# Shaping a minibinder against a lysozyme inhibitor domain

A lone tryptophan marks this binding site on a C-type lysozyme inhibitor domain-containing protein from Pseudomonadota. The site spans strands, loops and a helix, and mixes greasy side chains with charged ones.

Target: MNRITWIAAAGLLCAASAANAASADENRLIGAWQEGKTGAMMVYKADHRFELHPPCGPKQDDLRRVGLPFVPGTWELSDAGELIVTISAKKRSFVTEGKLQWTGGQMNWIGKDGRMLQRAGKYKGPLPPAC

Starting binder, a 69-residue helical miniprotein: MSEEELFERLEELAKLAGSPEFTEILKNILEGAIQGFENMRSGKSSPRDFLELFLDLVEEALEKALKKQ

The two are predicted to dock like this:
């Protein structure tokens, strides 16, 4: 192991070993997903951080001007396939919960009332999106 | 939150940003947030709860930016 280059990687490997209980669904979810109708992007990070990026355009530019280039949050995925996304600020939080369903390479997120919350495909471009 | 309270909050945020024209920018941002809420709404949530949270996020971002000055 190259000690000079990978001191941070050695720490990451230790954390990854301890957190290597992530399910196959979590491993598949981790990454970036682009919502097909809007172009908005959801990023699910391995440390359970979540980012909601607006689609490219004037509204994205306005968000960057106020210092909020994306909406930050956290995510959790239960053994039963329940995806929970929490967005928090100050004294408030907004929790969205639904069942995760895979259809081909597409991720469907379906609310408890049967409503399609998100339908997204894997995004392979640069992060943050270049626009 | 009433419509009047929302406009008051928007004006306060525009003042915090140091630009009166920011009120229109914030209105555009809120319109986008309402659209995003509909994509993430579960059966128990309301758009008011999401808008209030979103305004808190904007305020926190502006305050952080001002501290760097």
């Amino acid at each position: 192991m190259n000690r000079i280059t990978w001191i941070a990687a050695a720490g990451l490997l230790c954390a990854a070993s301890a957190a290597n209980a992530a399910s196959a669904d979590e491993n598949r979810l981790i990454g970036a997903w682009q919502e097909g109708k809007t172009g908005a992007m959801m990023v699910y990070k391995a440390d359970h951080r979540f980012e909601l990026h607006p689609p490219c355009g004037p509204k994205q530019d306005d968000l960057r001007r106020v210092g909020l280039p994306f909406v930050p949050g956290t995510w959790e995925l239960s053994d039963a396939g329940e995806l929970i996304v929490t967005i928090s600020a100050k004294k408030r939080s907004f929790v969205t919960e639904g069942k995760l369903q895979w259809t081909g390479g597409q991720m469907n997120w379906i609310g408890k009332d049967g409503r399609m919350l998100q339908r997204a495909g894997k995004y392979k471009g640069p992060l943050p999106p270049a626009c | 939150m009433s419509e009047e309270e929302l406009f008051e909050r928007l004006e306060e945020l525009a003042k915090l940003a140091g630009s009166p024209e920011f009120t229109e920018i914030l209105k555009n941002i809120l319109e986008g947030a309402i659209q995003g809420f509909e994509n993430m709404r579960s059966g128990k949530s309301s758009p008011r709860d999401f808008l209030e949270l979103f305004l808190d996020l904007v305020e926190e971002a502006l305050e952080k930016a001002l501290k760097k000055q």

All structures and effects here came from computation, not from experiment. Each mutant was made from the running best, initially the starting binder, and every swap was on the binder.

## 1. E52->F/D56->N

With E52->F/D56->N, predicted binding weakened relative to the running best. Both acids, on the binder's third helix, had formed salt bridges with target R92. The mutant gave no reliable pose, plausibly because neither replacement could balance that arginine's charge.

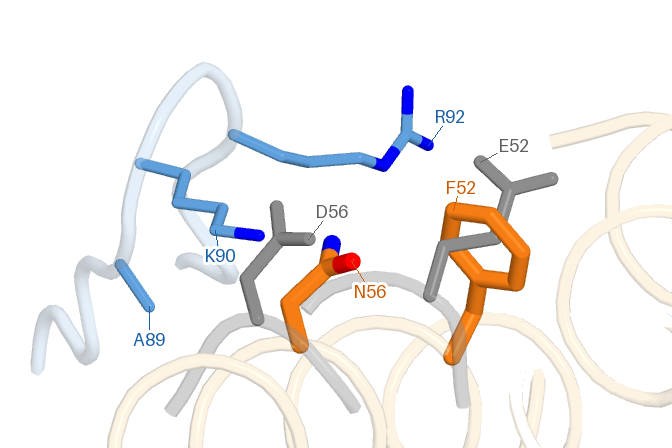
E52->F/D56->N near target A89, K90 and R92, with old side chains gray, new ones orange and target residues blue. Each close-up shows one of several predicted models, with close polar atoms joined by dashes; the text goes by what most predictions agree on, which may be fewer bonds.

## 2. F22->Y/I29->K

Modelled binding deteriorated with F22->Y/I29->K. On the binder's second helix, F22 had rested on target V66, and I29 on D62, L63 and V66. The complex could no longer be placed with confidence. A hydroxyl and a charge probably suited this largely greasy helix face poorly.

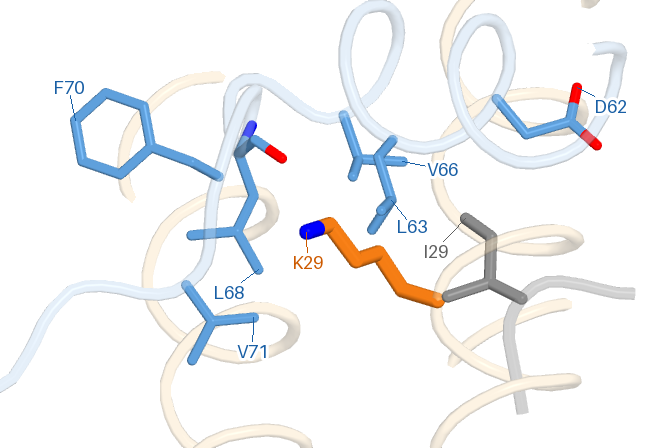
I29->K, overlaid on the earlier pose, near target D62, L63 and V66.

## 3. L53->F/A61->M

The computed verdict on L53->F/A61->M was strongly destabilizing for binding. Binder L53 had nestled against target I87, S88, A89, R92, S93 and F94, while A61 lay against G67. No dependable pose emerged, and either larger side chain may have crowded a close fit.

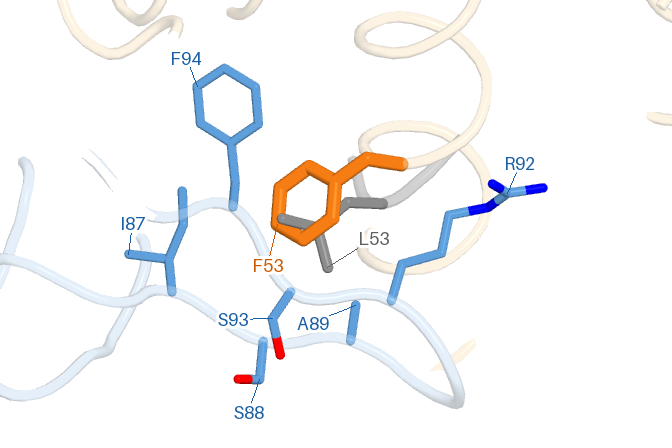
L53->F beside target I87, A89, R92 and F94.

## 4. L53->R/A61->M

The L53->R/A61->M mutant was predicted to bind much less tightly than the running best. Its placement was again uncertain. Arginine would bring positive charge into the leucine's niche beside target R92, but both position 53 mutants carried A61->M, so the methionine could also explain both losses.

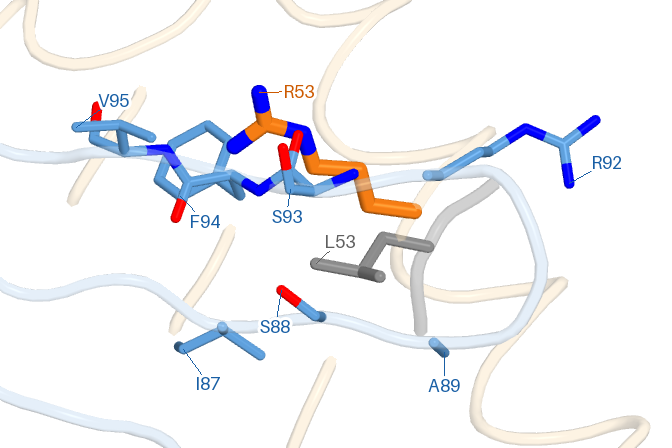
L53->R, overlaid on the earlier pose, among target I87, R92 and F94.

## 5. R9->H/E59->S

R9->H/E59->S made the binder far less sticky in the model. R9, on its first helix, had sat near the like-charged target R92, and binder E59 had only grazed target K90. These marginal contacts did not explain why a credible pose was lost.

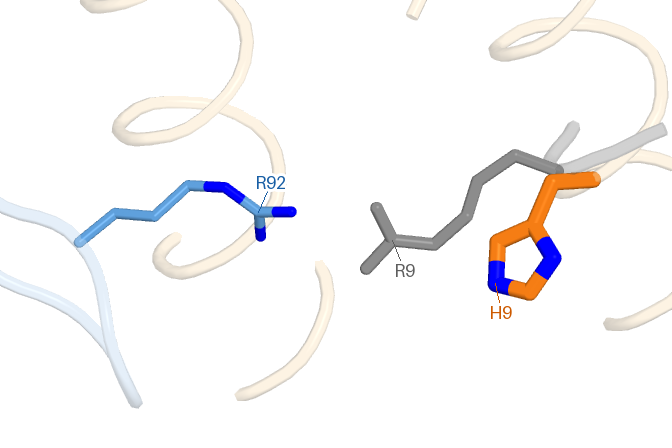
R9->H, overlaid on the earlier pose, near target R92.

## 6. M40->N/L57->K

For M40->N/L57->K, predicted binding weakened sharply. Binder M40 had packed against target V85, T96 and W109, with a backbone hydrogen bond to T96, and L57 had covered target A89. The pose became unreliable, perhaps because polar groups replaced hydrophobic ones at both spots.

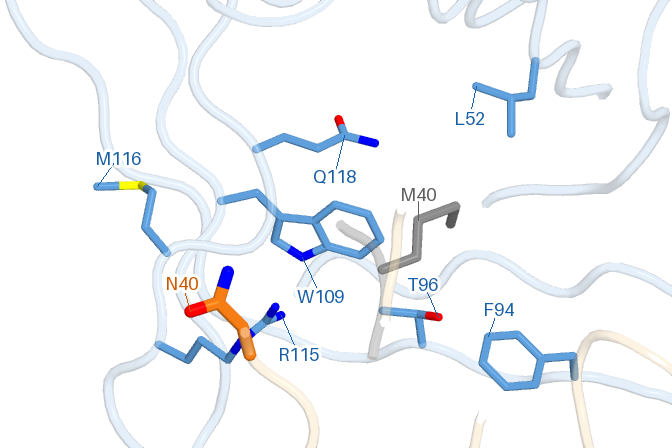
M40->N, overlaid on the earlier pose, near target F94, T96 and W109.

## 7. N39->K/M40->Y

Modelled binding improved greatly with N39->K/M40->Y, which became the running best. Late in the binder's second helix, N39 had only brushed the target, whereas K39 formed a salt bridge with target E35 and a backbone hydrogen bond to R115. Y40 kept the methionine's contacts with target T96 and W109, gave up V85, and reached L117 and Q118. The charge pair and the broad ring could both have contributed.

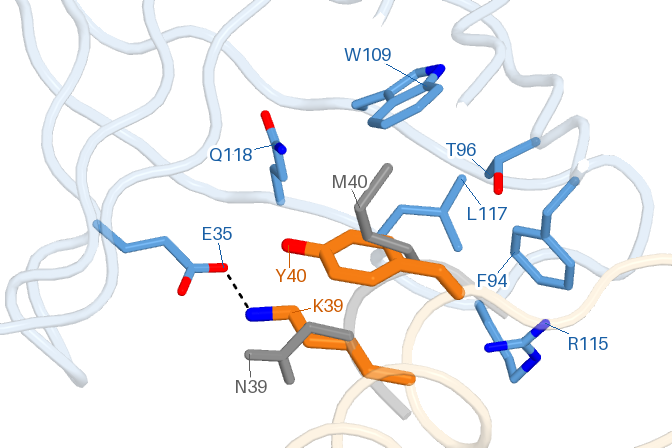
N39->K/M40->Y among target E35, T96, W109, R115 and L117.

## 8. S45->I/L57->A

S45->I/L57->A was computed to be heavily destabilizing for binding. S45, in the loop before the binder's third helix, had skimmed target F94, and L57 now lay on target P72 and A89. No trustworthy pose remained. Alanine may have left a hollow there, though the bulkier loop residue could share the blame.

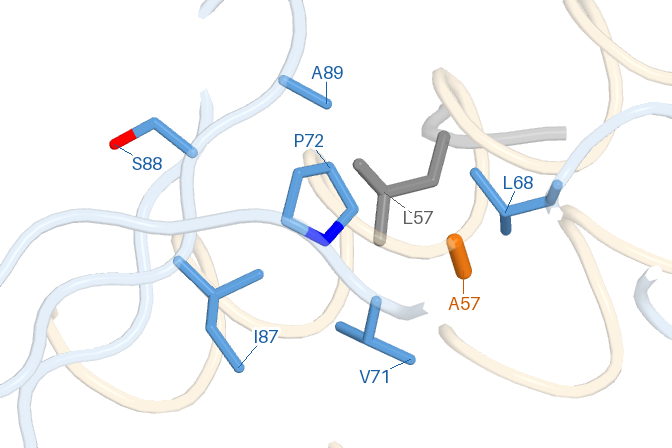
L57->A, overlaid on the earlier pose, near target P72 and A89.

## 9. L26->I/Y40->M

The L26->I/Y40->M mutant may well bind less tightly than the running best, by prediction. Binder position 26 lost its faint touch on target V66. Methionine at 40 still met target T96 and W109 but fell short of L117 and Q118, suggesting that the ring's wider coverage mattered.

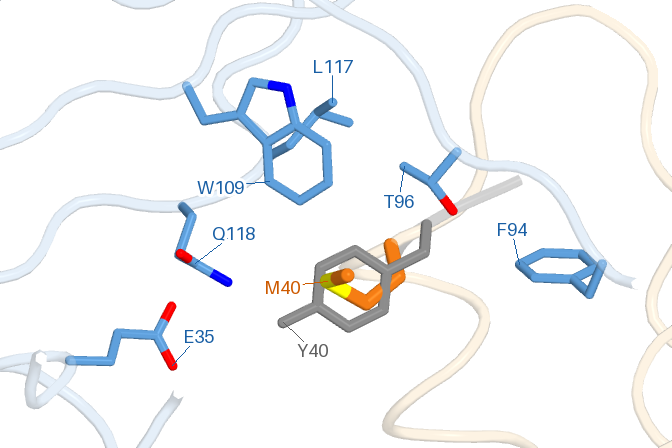
Y40->M near target T96, W109, L117 and Q118.

## 10. S45->F/E63->D

S45->F/E63->D rendered the binder less sticky in the model. F45 packed on target S93 and F94, more than serine had, but binder L53 lost S93. On the third helix, binder E63 had paired with target K90, while D63 held no stable contact. Aspartate was probably too short for that salt bridge.

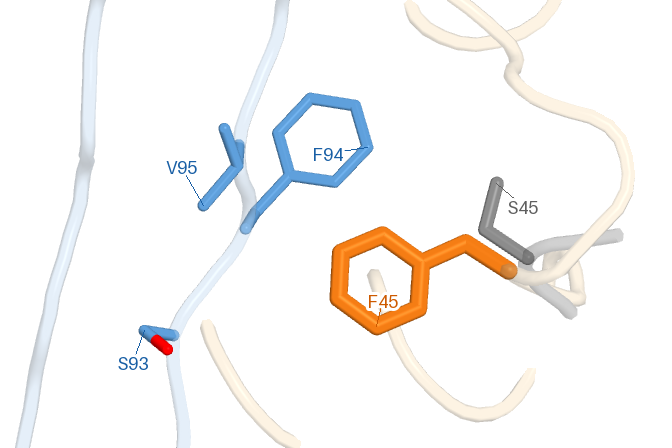
S45->F beside target S93, F94 and V95.

## 11. E52->R/L62->V

With E52->R/L62->V, predicted binding weakened greatly. Binder position 52 still lay against target R92, but the salt bridge became a meeting of like charges, and binder E59 and E63 lost their contacts with target K90. Binder position 62 only grazed target V66 before and after, making charge reversal the likelier cause.

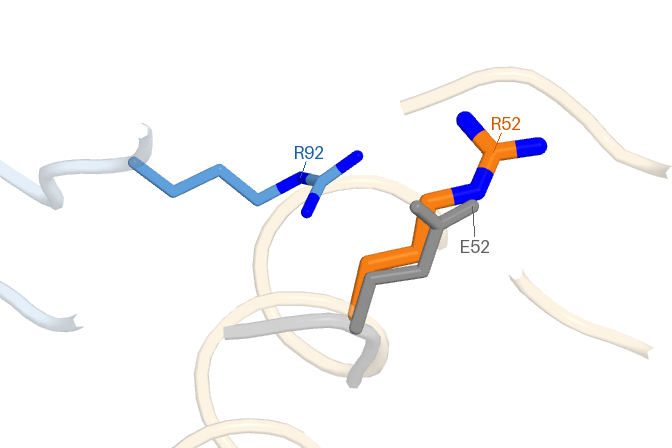
E52->R next to target R92.

## 12. L57->F/A61->Y

Modelled binding deteriorated steeply with L57->F/A61->Y. Binder L57 had fitted against target P72 and A89, and A61 against the loop residues G67 and L68. The mutant found no convincing pose, perhaps because aromatic rings were too large where the third helix ran close to the target.

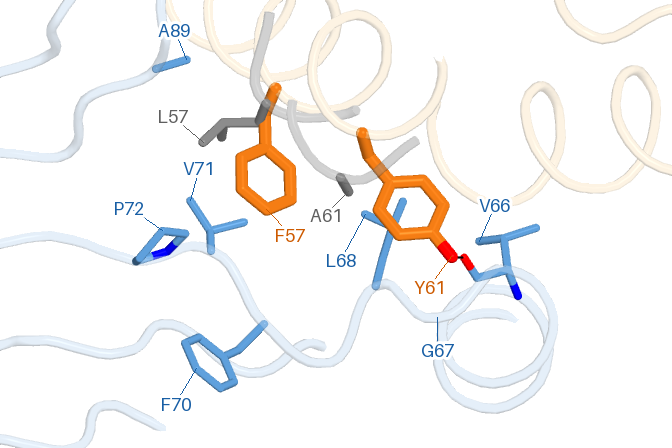
L57->F/A61->Y near target G67, L68, P72 and A89.

## 13. F22->M/Y40->M

The computed verdict on F22->M/Y40->M was destabilizing for binding. Binder M22 scarcely reached target V66, which phenylalanine had covered, and M40 again missed target L117 and Q118. Both mutants that restored this methionine lost ground, which pointed toward tyrosine, although each carried a second swap.

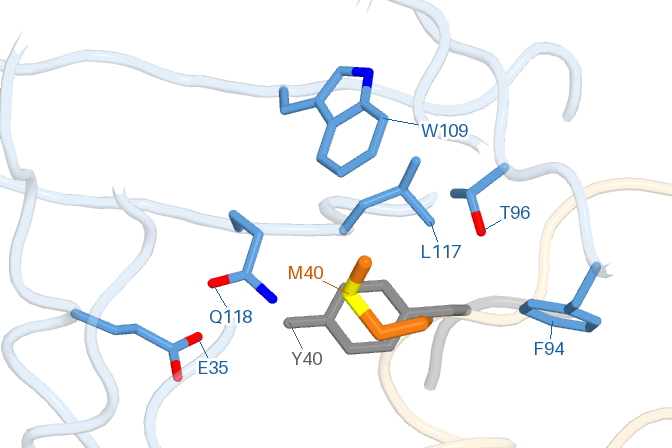
Y40->M with target T96, W109 and L117 around it.

## 14. E21->G/L30->I

The E21->G/L30->I mutant was expected to bind less tightly than the running best. Binder E21 had lightly touched target R65, glycine did not, and position 30 had no lasting contact either way. The salt bridge to target K90 passed from binder E63 to E59. These contacts explained little, though glycine may have loosened the second helix.

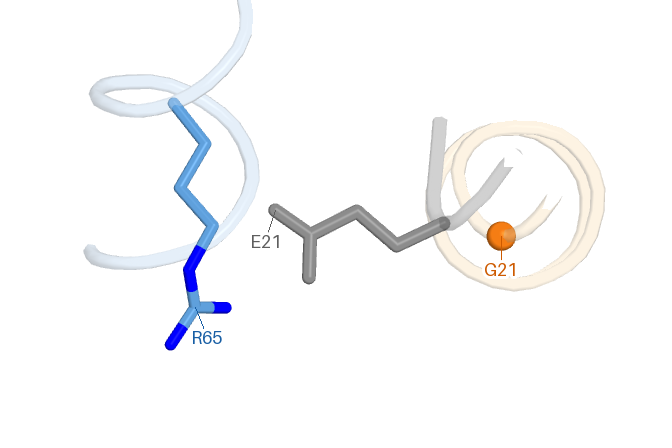
E21->G near target R65.

## 15. R41->Q/S42->E

R41->Q/S42->E left the binder much less sticky in the model. In its loop, R41 had made a backbone hydrogen bond to target R115, and S42 had brushed V95. The pose became doubtful. A backbone bond can survive a side-chain swap, so the cause was unclear; the loop's shape may have changed.

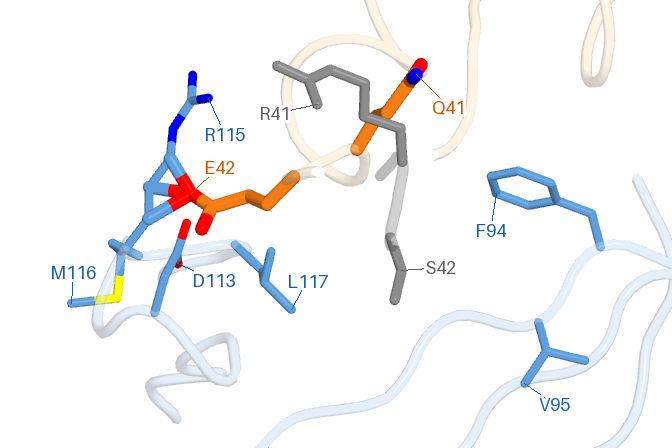
R41->Q/S42->E near target V95, D113 and R115.

## 16. I29->V/F37->Y

With I29->V/F37->Y, predicted binding improved, and this became the running best. Binder V29 kept isoleucine's contacts with target D62, L63 and V66, and Y37 stayed on F94. Elsewhere, binder L26 settled onto target V66 and L57 onto L68, while Y40 lost Q118. The smaller valine may have let the helices seat closer, but neither swap was tested alone.

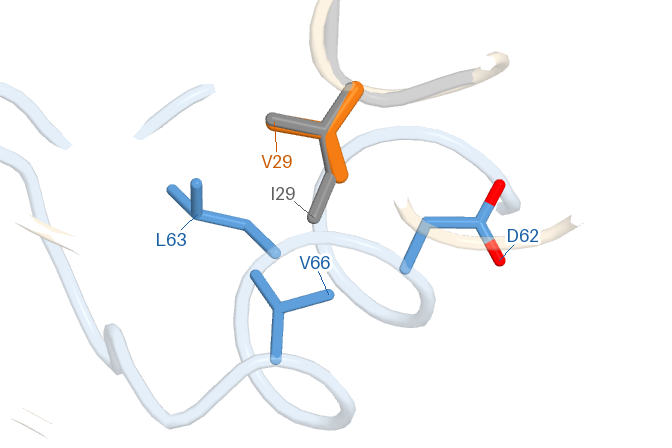
I29->V against target D62, L63 and V66.

## 17. L26->V/E60->K

Modelled binding deteriorated badly with L26->V/E60->K. Binder L26 had leaned on target V66, while E60 had packed on A89 and K90 and hydrogen-bonded to the K90 backbone. No secure pose was found. Lysine probably fitted poorly beside another lysine, and valine may have fallen short of V66.

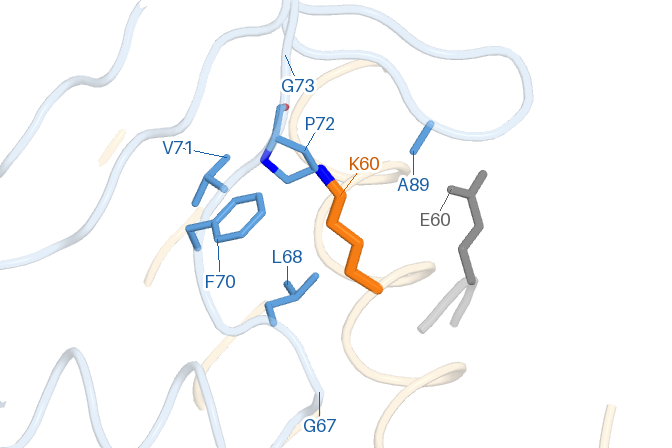
E60->K, overlaid on the earlier pose, near target L68, P72 and A89.

## 18. F22->M/Y40->F

F22->M/Y40->F was computed to be destabilizing for binding. Binder M22 again only skimmed the V66 that phenylalanine had covered on the target. F40 kept the backbone bond to target T96 and the packing on L117, but lost W109. The tyrosine hydroxyl may have helped position the ring, although F22->M could also account for the decline.

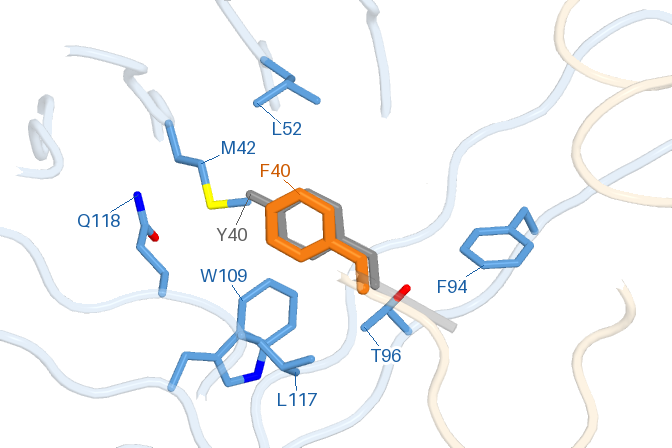
Y40->F near target T96, W109 and L117.

## 19. G32->D/S45->T

The G32->D/S45->T mutant was predicted to bind more tightly than the running best, and replaced it. G32, on the binder's second helix, had lacked a steady contact. D32 packed against target K59, a sensible charge match though no salt bridge appeared, while binder Q35 lost its hydrogen bond to that lysine.

T45 stayed on target F94, as serine had. Binder Y40 gained F94 too, and S42 gained a hydrogen bond to the backbone of target E97. Threonine may have steadied the loop without the bulk of isoleucine or phenylalanine, but the credit could not be divided.

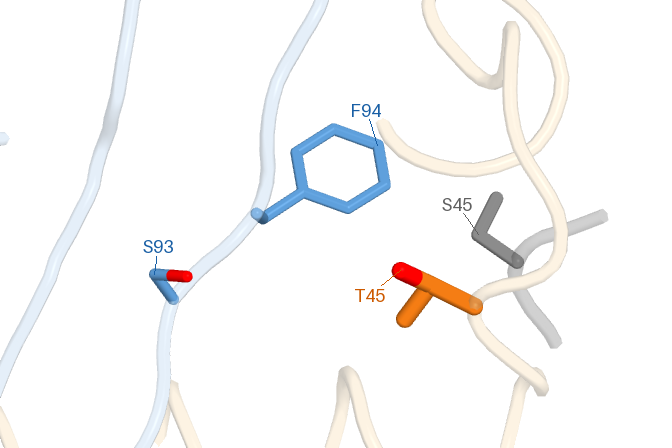
S45->T beside target S93 and F94.

## The overall best

The last mutant was the overall best, carrying I29->V/G32->D/F37->Y/N39->K/M40->Y/S45->T. Its modelled interface was confident, and its predicted binding was far better than the start's.

Final binder: MSEEELFERLEELAKLAGSPEFTEILKNVLEDAIQGYEKYRSGKTSPRDFLELFLDLVEEALEKALKKQ

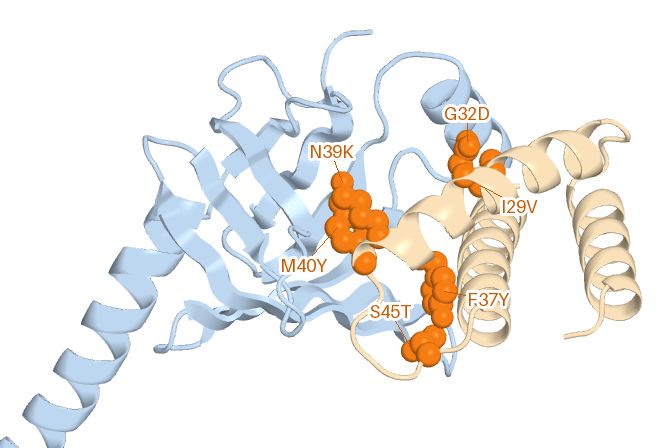
The whole final complex, with the target pale blue, the binder pale orange and side chains that differ from the start as orange spheres.

## What this target wants

Every mutant combined swaps, so preferences at single positions remain inferences. On the target's strands, the predictions favored tyrosine at binder position 40, spanning F94, T96, W109 and L117, with K39 paired to E35. They also favored an aromatic at 37 and a modest threonine at 45 against target F94, with loop residues R41 and S42 retained.

Along the target's helix, they favored hydrophobic cover for V66 and L63 from binder F22, L26 and a compact V29, with D32 beside target K59. On the binder's third helix, they favored leucines at 53 and 57 around target A89 and a small alanine at 61. Acids suited the basic patch there: binder E52 and D56 for target R92, and E60 and a full-length E63 for K90.

The predictions argued against positive charge facing R92 or K90, extra bulk at binder positions 53, 57 and 61, charged residues on the greasy contacts, and trimming side chains that only just reached their partners.